A tryptophan on one of the target's strands lay under the binder at this site, with charged residues on the strands and loops around it. The target was a DUF4263 domain-containing protein from Vibrionaceae, possibly a single domain of it, and the binder was a 71-residue minibinder.

Target sequence: MVTFTEKELDAVLNNAVETNPDFLRWFVHQTKFRSGGYKYLWSRSDHPWGIIDFERLDPATNGTVTERRQSETDILVVLEGQDGGRVALHIENKLSDGHFTEYQAEMYSQRAKQWMNKEKFKNYTDFQTILIAPQFFYNNNIEKARLFDCYISHEDIGKYLAKFALERT

Starting binder: QNLEGLNPNQRFVKLAKSLFAKVAASGGGEAERYKDELRELVADFKANRNPEDSFIDDESFDDILELIDEQ

Folding the sequences together gives this model.
């Protein structure tokens, strides 16, 4: 009956991307950045938050509506490649008993795009959005989970970071 | 609200989220009072934050104030 909170697991992952190059290499290998020689530059797991311009389809007009919304990522990692280019990973961490709030999944890529070229986020110019979650969560939330660029299971992360293998509902 | 163990940015965000929720759940004069509380929270945080440690910068304050006005 050992369980860890989302916040504890976020901190474990955030520490590992900085301090464990083998884990970082494996983690980045799951993304489109696998070949760029990316190394750790900066990260935080205190839920970076801001206001974004969110676009969605309005079925009443068959057009787009733009509205301002609060948006946050659980973990934000910025990497620097051999060419000096910077990329970001916007990571959502879900536990087995979690759920997506309204437009949470939809906002990930739009936020990641809008935070490009900002000094406070280290001037990254490309990104991927990542869901990390138990396979159980993914299987029960496929439509929203597929909106992320990548899915990496807690079970696979747990092969490197044992606390991710111990999460139970 | 449980604010234990939160850094100043997290504390601001938690309080701001709570007030935005109260604005959304309220009407008329009550909603306007919560909007004023939000504006005071923003002004206080802006005056007292450590700019080197915050993901909330001057652009962020403008965005937040615009969102308040839209409610």
């Amino acid at each position: 009956m050992v369980t860890f909170t989302e916040k504890e697991l976020d901190a474990v992952l955030n520490n590992a991307v900085e301090t464990n190059p083998d884990f970082l290499r494996w983690f980045v290998h799951q993304t489109k950045f696998r070949s760029g020689g990316y190394k750790y530059l900066w990260s935080r797991s205190d839920h970076p938050w801001g206001i974004i311009d969110f676009e969605r389809l309005d079925p009443a007009t068959n057009g787009t509506v733009t509205e301002r919304r609060q948006s946050e990522t659980d973990i934000l990692v910025v990497l620097e490649g051999q060419d000096g280019g910077r990329v970001a990973l916007h990571i959502e961490n879900k536990l087995s008993d979690g759920h997506f709030t309204e437009y949470q999944a939809e906002m990930y890529s739009q936020r990641a795009k809008q935070w490009m070229n900002k000094e406070k986020f280290k001037n990254y110019t490309d990104f991927q959005t990542i869901l990390i979650a138990p396979q159980f969560f993914y299987n029960n939330n496929i439509e929203k989970a597929r909106l992320f660029d990548c899915y990496i299971s807690h079970e696979d992360i747990g092969k490197y970071l044992a606390k991710f293998a111990l999460e139970r509902t | 609200q449980n604010l234990e163990g939160l850094n100043p940015n997290q504390r601001f965000v938690k309080l701001a989220k709570s007030l935005f929720a109260k604005v959304a759940a309220s009407g008329g004069g009550e909603a306007e009072r919560y909007k004023d509380e939000l504006r005071e929270l923003v002004a206080d945080f802006k005056a007292n934050r450590n700019p080197e440690d915050s993901f909330i910068d001057d652009e962020s304050f403008d965005d937040i104030l615009e969102l308040i006005d839209e409610q």

That tryptophan, target W49, was met by binder V13 in helix 1, F55 in a loop and I64 in helix 3. Nothing here was measured: all structures and binding effects were computational predictions. Each variant was made from the baseline, the best design up to that point, and compared with it.

## Variant 1: E70M

E70M, in helix 3, was predicted to come out behind the baseline. Both side chains rested against target R68, so the contacts did not explain the loss, though removing a negative charge near an arginine may have mattered.

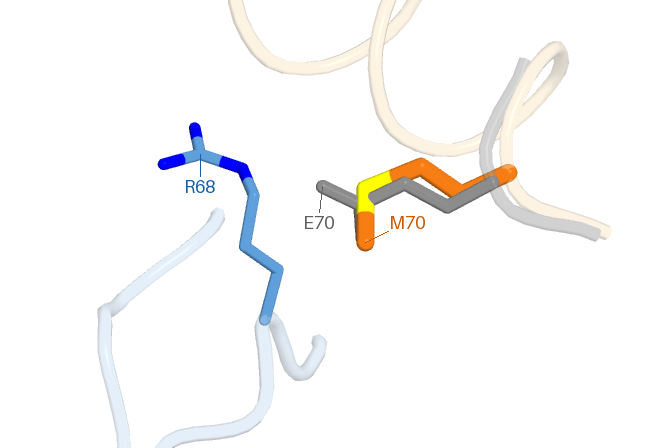
E70M beside target R68, with the old side chain in gray, the new one in orange and the target in blue. The close-ups each come from a single predicted structure, whose polar contacts are dashed; the text counts only contacts that most of the models share.

## Variant 2: N7F and E59R

The predicted consequence of N7F, in a loop, and E59R, in helix 3, was greatly weakened binding. Binder N7 had hydrogen-bonded to target D46, and binder E59 had formed a salt bridge with target K118. Neither replacement could make the same bond, but the complex could not be modelled reliably, and neither change could be blamed alone.

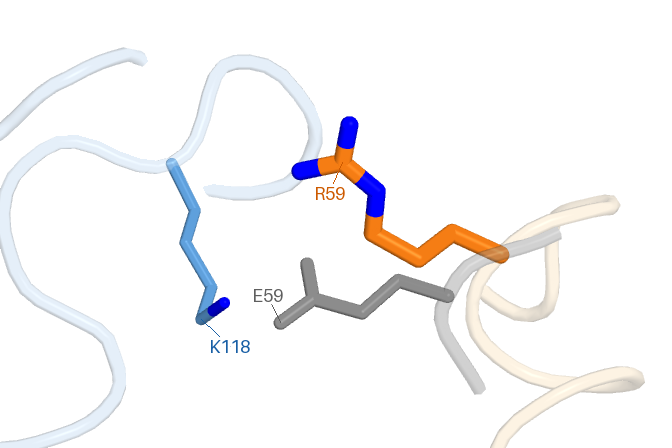
E59R and target K118.

## Variant 3: E40R

Under E40R, in helix 2, predicted binding was better, and the variant became the baseline. Neither residue touched the target consistently, so any benefit was presumably indirect, perhaps through the binder's own fold or overall charge.

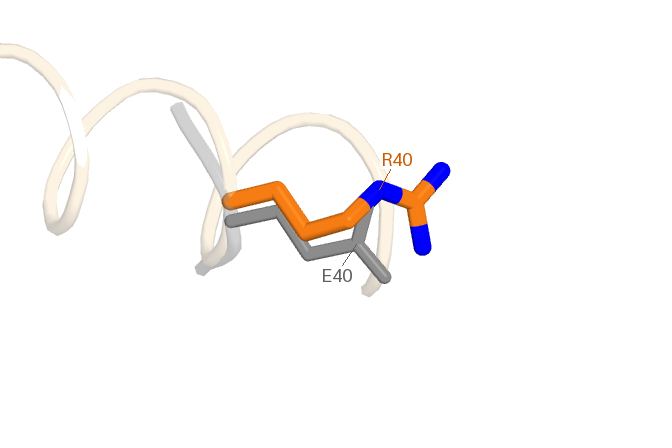
E40R, with no target residue close enough to draw.

## Variant 4: K17V and I56W

Between the baseline and the variant with K17V and I56W, the better predicted binder was the baseline, by far. In helix 1, valine gave up the lysine's salt bridge to target E72. The new loop tryptophan packed against target W49, which isoleucine had only grazed, but binder N7 and E59 lost their bonds to target D46 and K118. Either change could have been responsible.

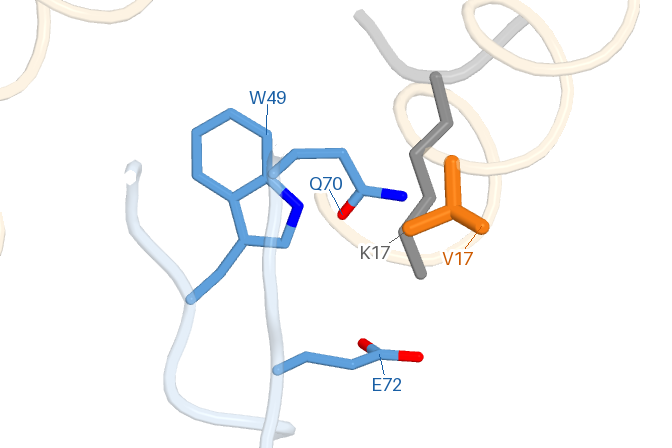
K17V with target W49, Q70 and E72.

## Variant 5: Q10E

Q10E, in helix 1, came out far behind the baseline in the prediction. The glutamate still lay against target D46 and added a salt bridge to target K7, while binder E66 stopped packing against target R68. Placing an acid against an aspartate plausibly cost more than the new bridge returned.

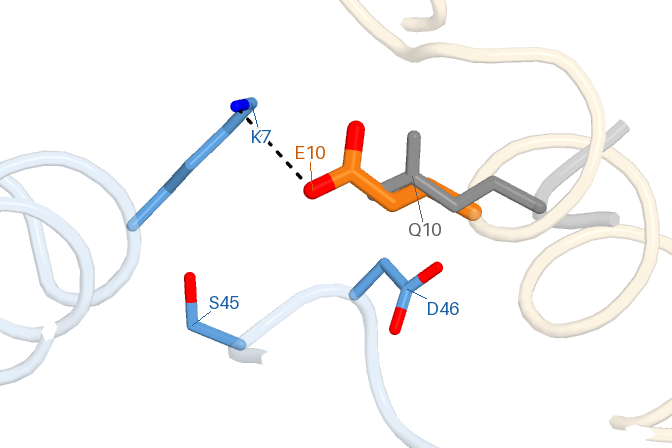
Q10E with target K7, S45 and D46.

## Variant 6: E66N and L67A

Together, E66N and L67A in helix 3 sharply weakened predicted binding. Asparagine lost the glutamate's salt bridge to target R68, and alanine kept the leucine's contact with target I51 but no longer reached R68. Loosening the hold on that arginine was a likely cause, although contacts also shifted elsewhere and the changes were not separated.

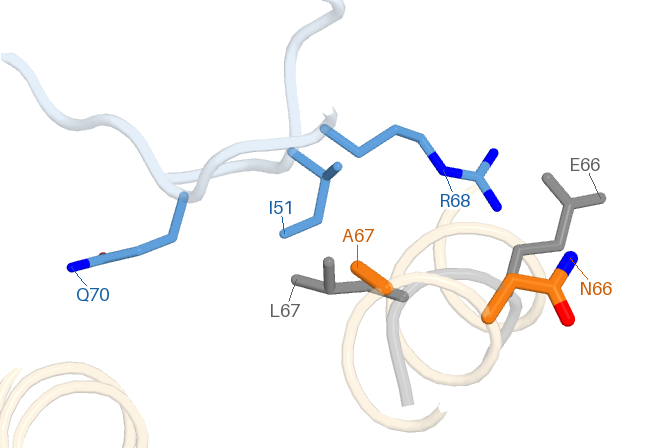
L67A and E66N with target I51, R68 and Q70.

## Variant 7: L67Y

With L67Y, modelled binding improved, and the change was carried forward. Tyrosine covered target I51 and R68, as leucine had, and extended to Q70, while binder D63 and I64 came off I51. A broad ring with a polar tip may have suited this partly hydrophobic, partly polar surface.

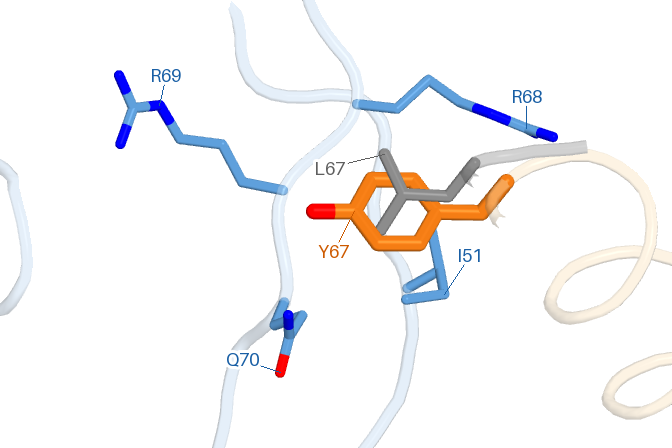
L67Y with target I51, R68, R69 and Q70.

## Variant 8: F12Y

Set against F12Y, in helix 1, the baseline was much the better predicted binder. The phenylalanine had only brushed target W49, and the variant gave no dependable binding arrangement. The added hydroxyl might have disturbed the binder's own packing, but the contacts offered no explanation.

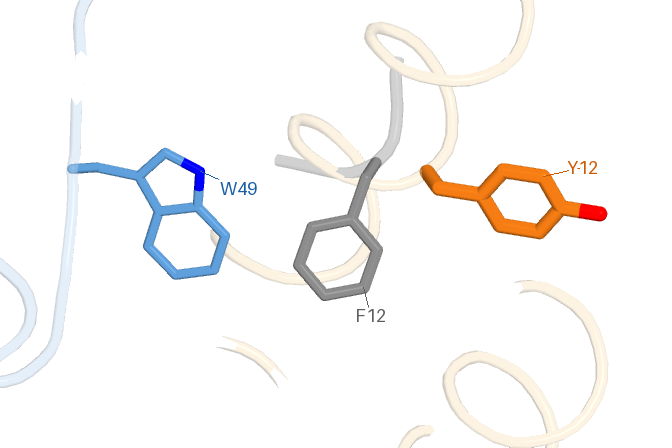
F12Y and target W49.

## Variant 9: F55L

F55L, in the loop before helix 3, was expected to fall far behind the baseline. The phenylalanine had nestled among target R44, D46, H47, P48, W49 and F121. Leucine kept R44, P48 and the backbone hydrogen bond to target K120, and picked up target W42, but lost the rest. The pocket appeared to need the larger, flat ring.

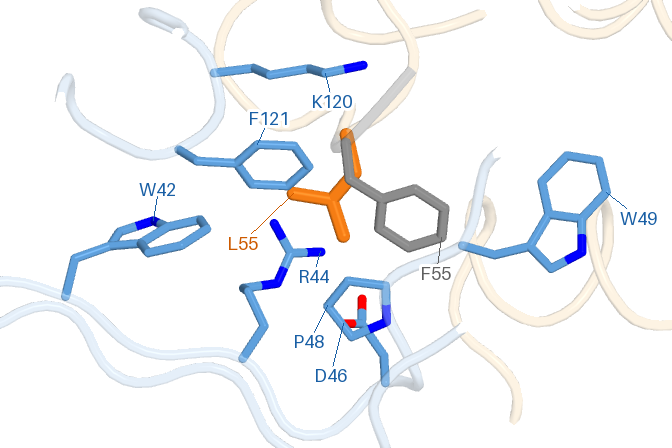
F55L with target W42, R44, D46, P48, W49, K120 and F121.

## Variant 10: V13Y and Y67F

The computed effect of V13Y with Y67F was much weaker binding. Where valine had simply rested on target W49, tyrosine added hydrogen bonds to target H47 and E72, but binder F55 lost its contacts with target H47 and K120. Binder F67 exchanged target Q70 for R69. Crowding by the new tyrosine was plausible, though the missing hydroxyl at position 67 could also have contributed.

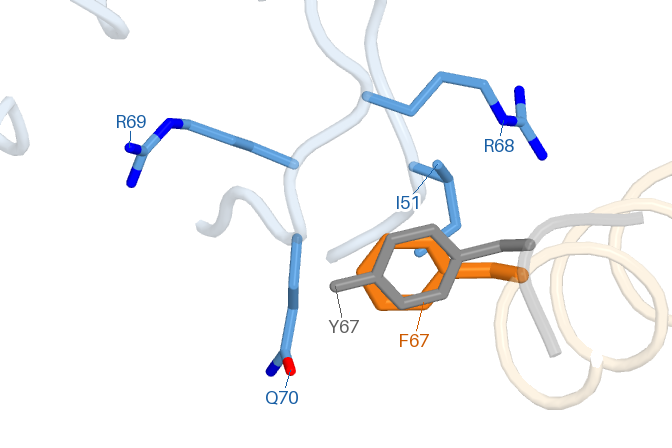
Y67F with target I51, R68, R69 and Q70.

## Variant 11: Q10K

Under Q10K, predicted binding was far worse. The lysine stayed against target D46 but brought its positive charge close to target K7. Since glutamate had also fared badly, a neutral residue seemed the best fit between these opposite charges.

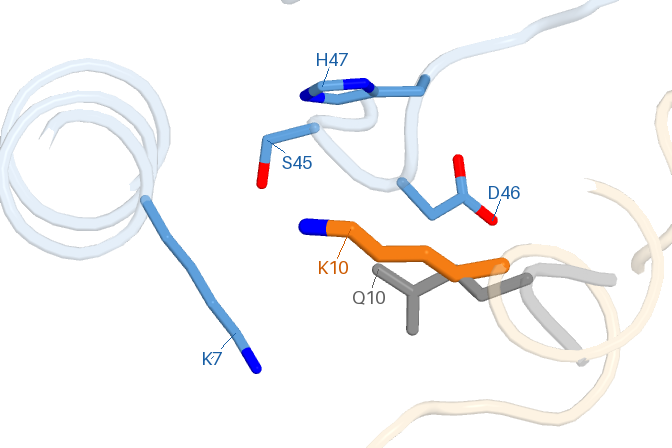
Q10K with target K7, S45, D46 and H47.

## Variant 12: E66W

Of the baseline and the E66W variant, neither was clearly the better predicted binder, so E66 stayed. Tryptophan replaced the salt bridge to target R68 with packing against it. Aromatic rings can interact favorably with arginine, which may have made this an even trade.

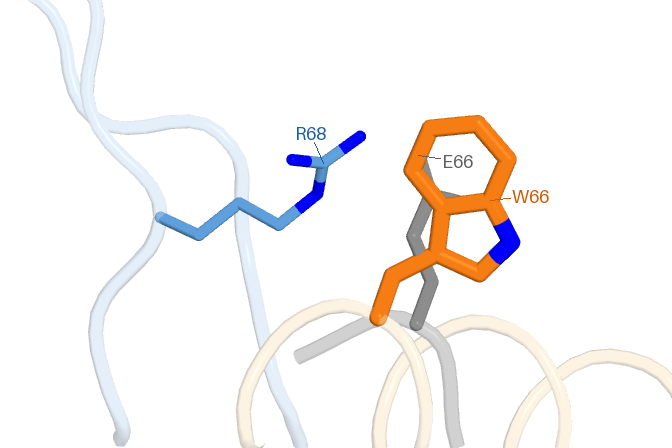
E66W and target R68.

## Variant 13: N7M

N7M was predicted to trail the baseline. Methionine lost the asparagine's hydrogen bond to target D46 and found no lasting contact in its place, suggesting that the bond was useful.

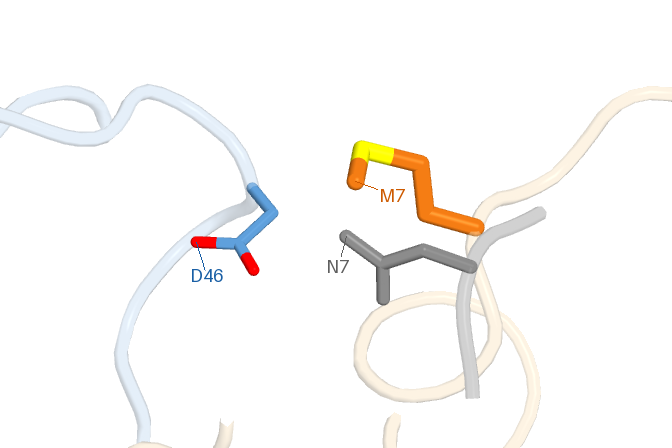
N7M and target D46.

## Variant 14: Y67H

Y67H led to weakened binding in the prediction. Histidine retained target I51 and R68 but no longer met Q70, consistent with the tyrosine's longer reach being an advantage.

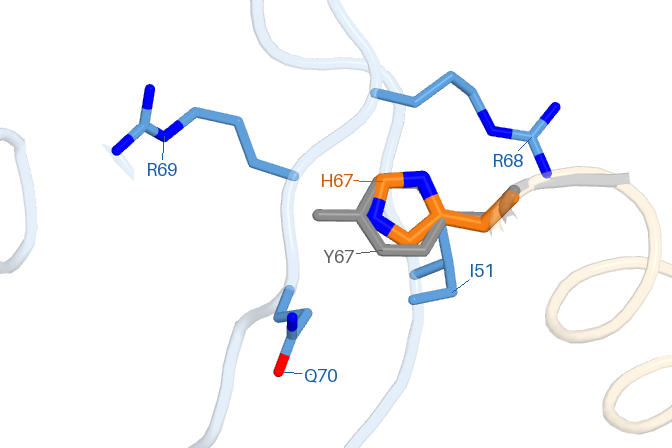
Y67H with target I51, R68, R69 and Q70.

## Variant 15: D53Q

With D53Q, in a loop, computed binding was worse. The backbone hydrogen bond to target R44 survived, so the contacts did not account for the result. The aspartate may have helped through its charge or by shaping the loop.

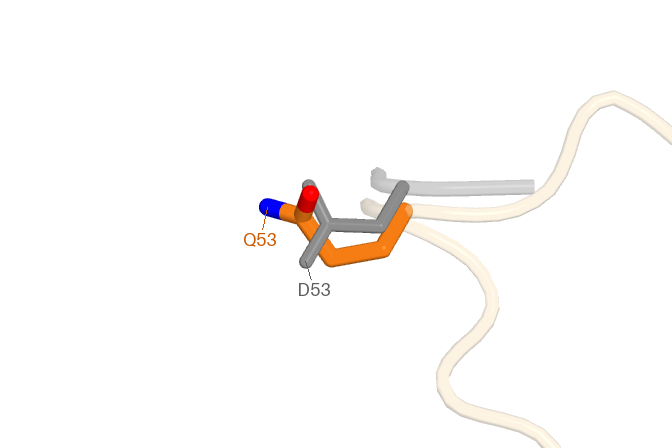
D53Q, with no target residue close enough to draw.

## Variant 16: F20Y

Compared with F20Y, in helix 1, the baseline was predicted to bind far better. The phenylalanine had lain against target W49 and Q70, whereas the tyrosine variant could not be placed with confidence. There may have been no room or bonding partner for a hydroxyl.

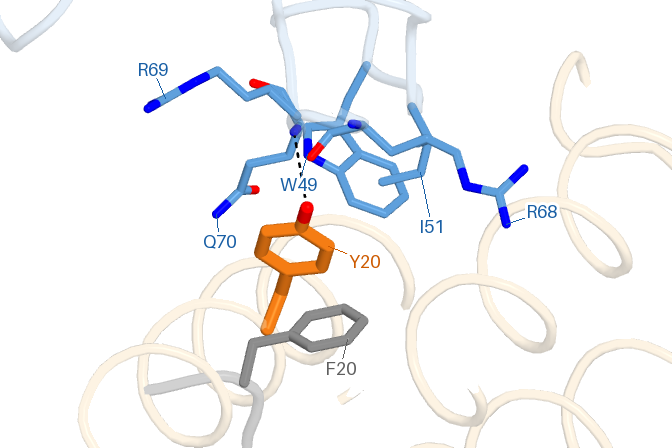
F20Y with target W49, I51, R68, R69 and Q70.

## Variant 17: N9D and I56L

N9D with I56L was predicted to come out ahead, and both changes entered the baseline. In helix 1, aspartate turned a glancing contact with target R44 into a salt bridge, despite sitting near the like-charged target D46. Leucine packed against target W49, which isoleucine had scarcely reached. Either or both could have supplied the gain.

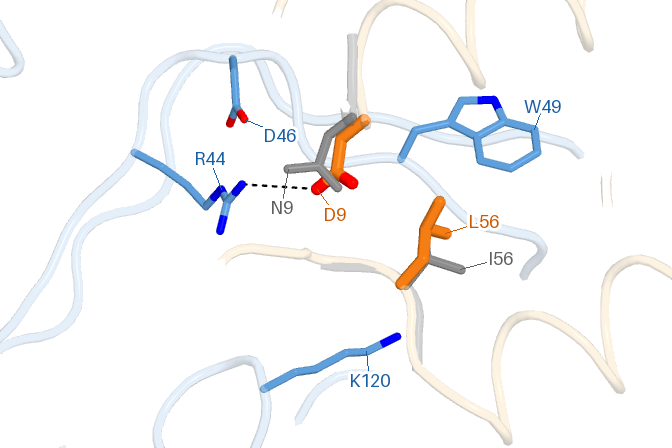
N9D and I56L with target R44, D46, W49 and K120.

## Variant 18: N7H and D53M

The modelled consequence of N7H with D53M was weakened binding. Histidine rested on target R44 instead of bonding to D46, while methionine kept the backbone bond to R44. Binder F55 lost its backbone bond to target K120, and binder L56 left target W49. The result agreed with the earlier single changes at both positions, without showing which mattered more.

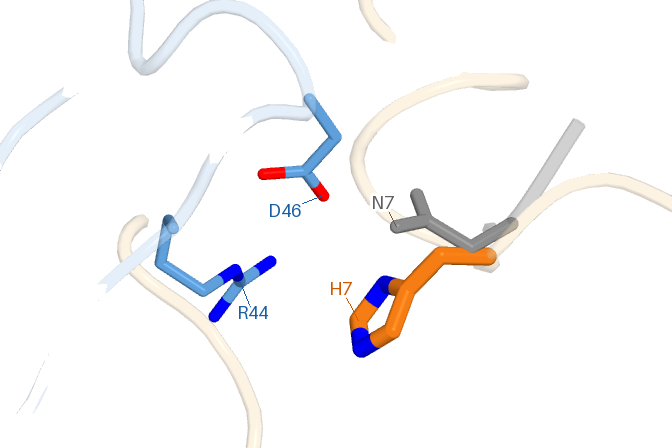
N7H with target R44 and D46.

## The best design

The best design was variant 17, carrying N9D, E40R, I56L and L67Y. It was predicted to bind far better than the starting binder, with a confidently modelled interface.

Final binder: QNLEGLNPDQRFVKLAKSLFAKVAASGGGEAERYKDELRRLVADFKANRNPEDSFLDDESFDDILEYIDEQ

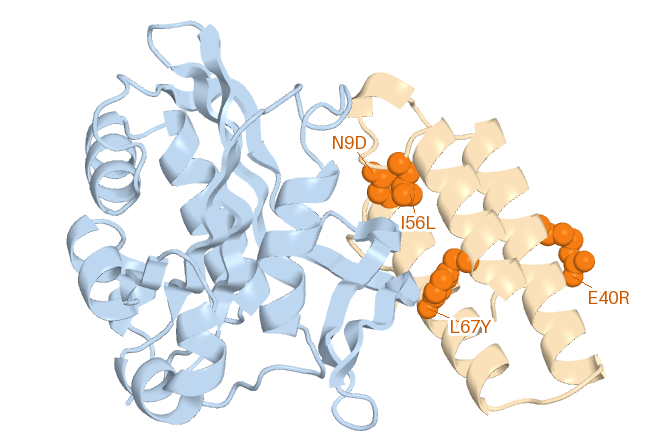
The final complex, with the target in pale blue, the binder in pale orange and the changed side chains as orange spheres.

The predictions favored a hydrophobic cover for target W49, made of binder V13, F20, F55, L56 and I64, with phenylalanine at 55 filling the adjoining pocket. Against target I51, R68 and Q70, they favored tyrosine at binder position 67, while position 66 accepted either glutamate or tryptophan.

Around this core, they favored neutral amides at binder positions 7 and 10 beside target D46, and retaining binder D53 and E70. Binder R40 helped without a steady contact. The best design also paired binder D9, K17, D57 and E59 with target R44, E72, K120 and K118, respectively, though none of these salt bridges was tested alone.

The predictions argued most strongly against a charge at binder position 10, leucine at 55, and tyrosine in place of phenylalanine at 12 or 20. Large aromatics at 13 and 56 also warranted caution: each appeared only in a paired variant that gained local contacts while losing established ones.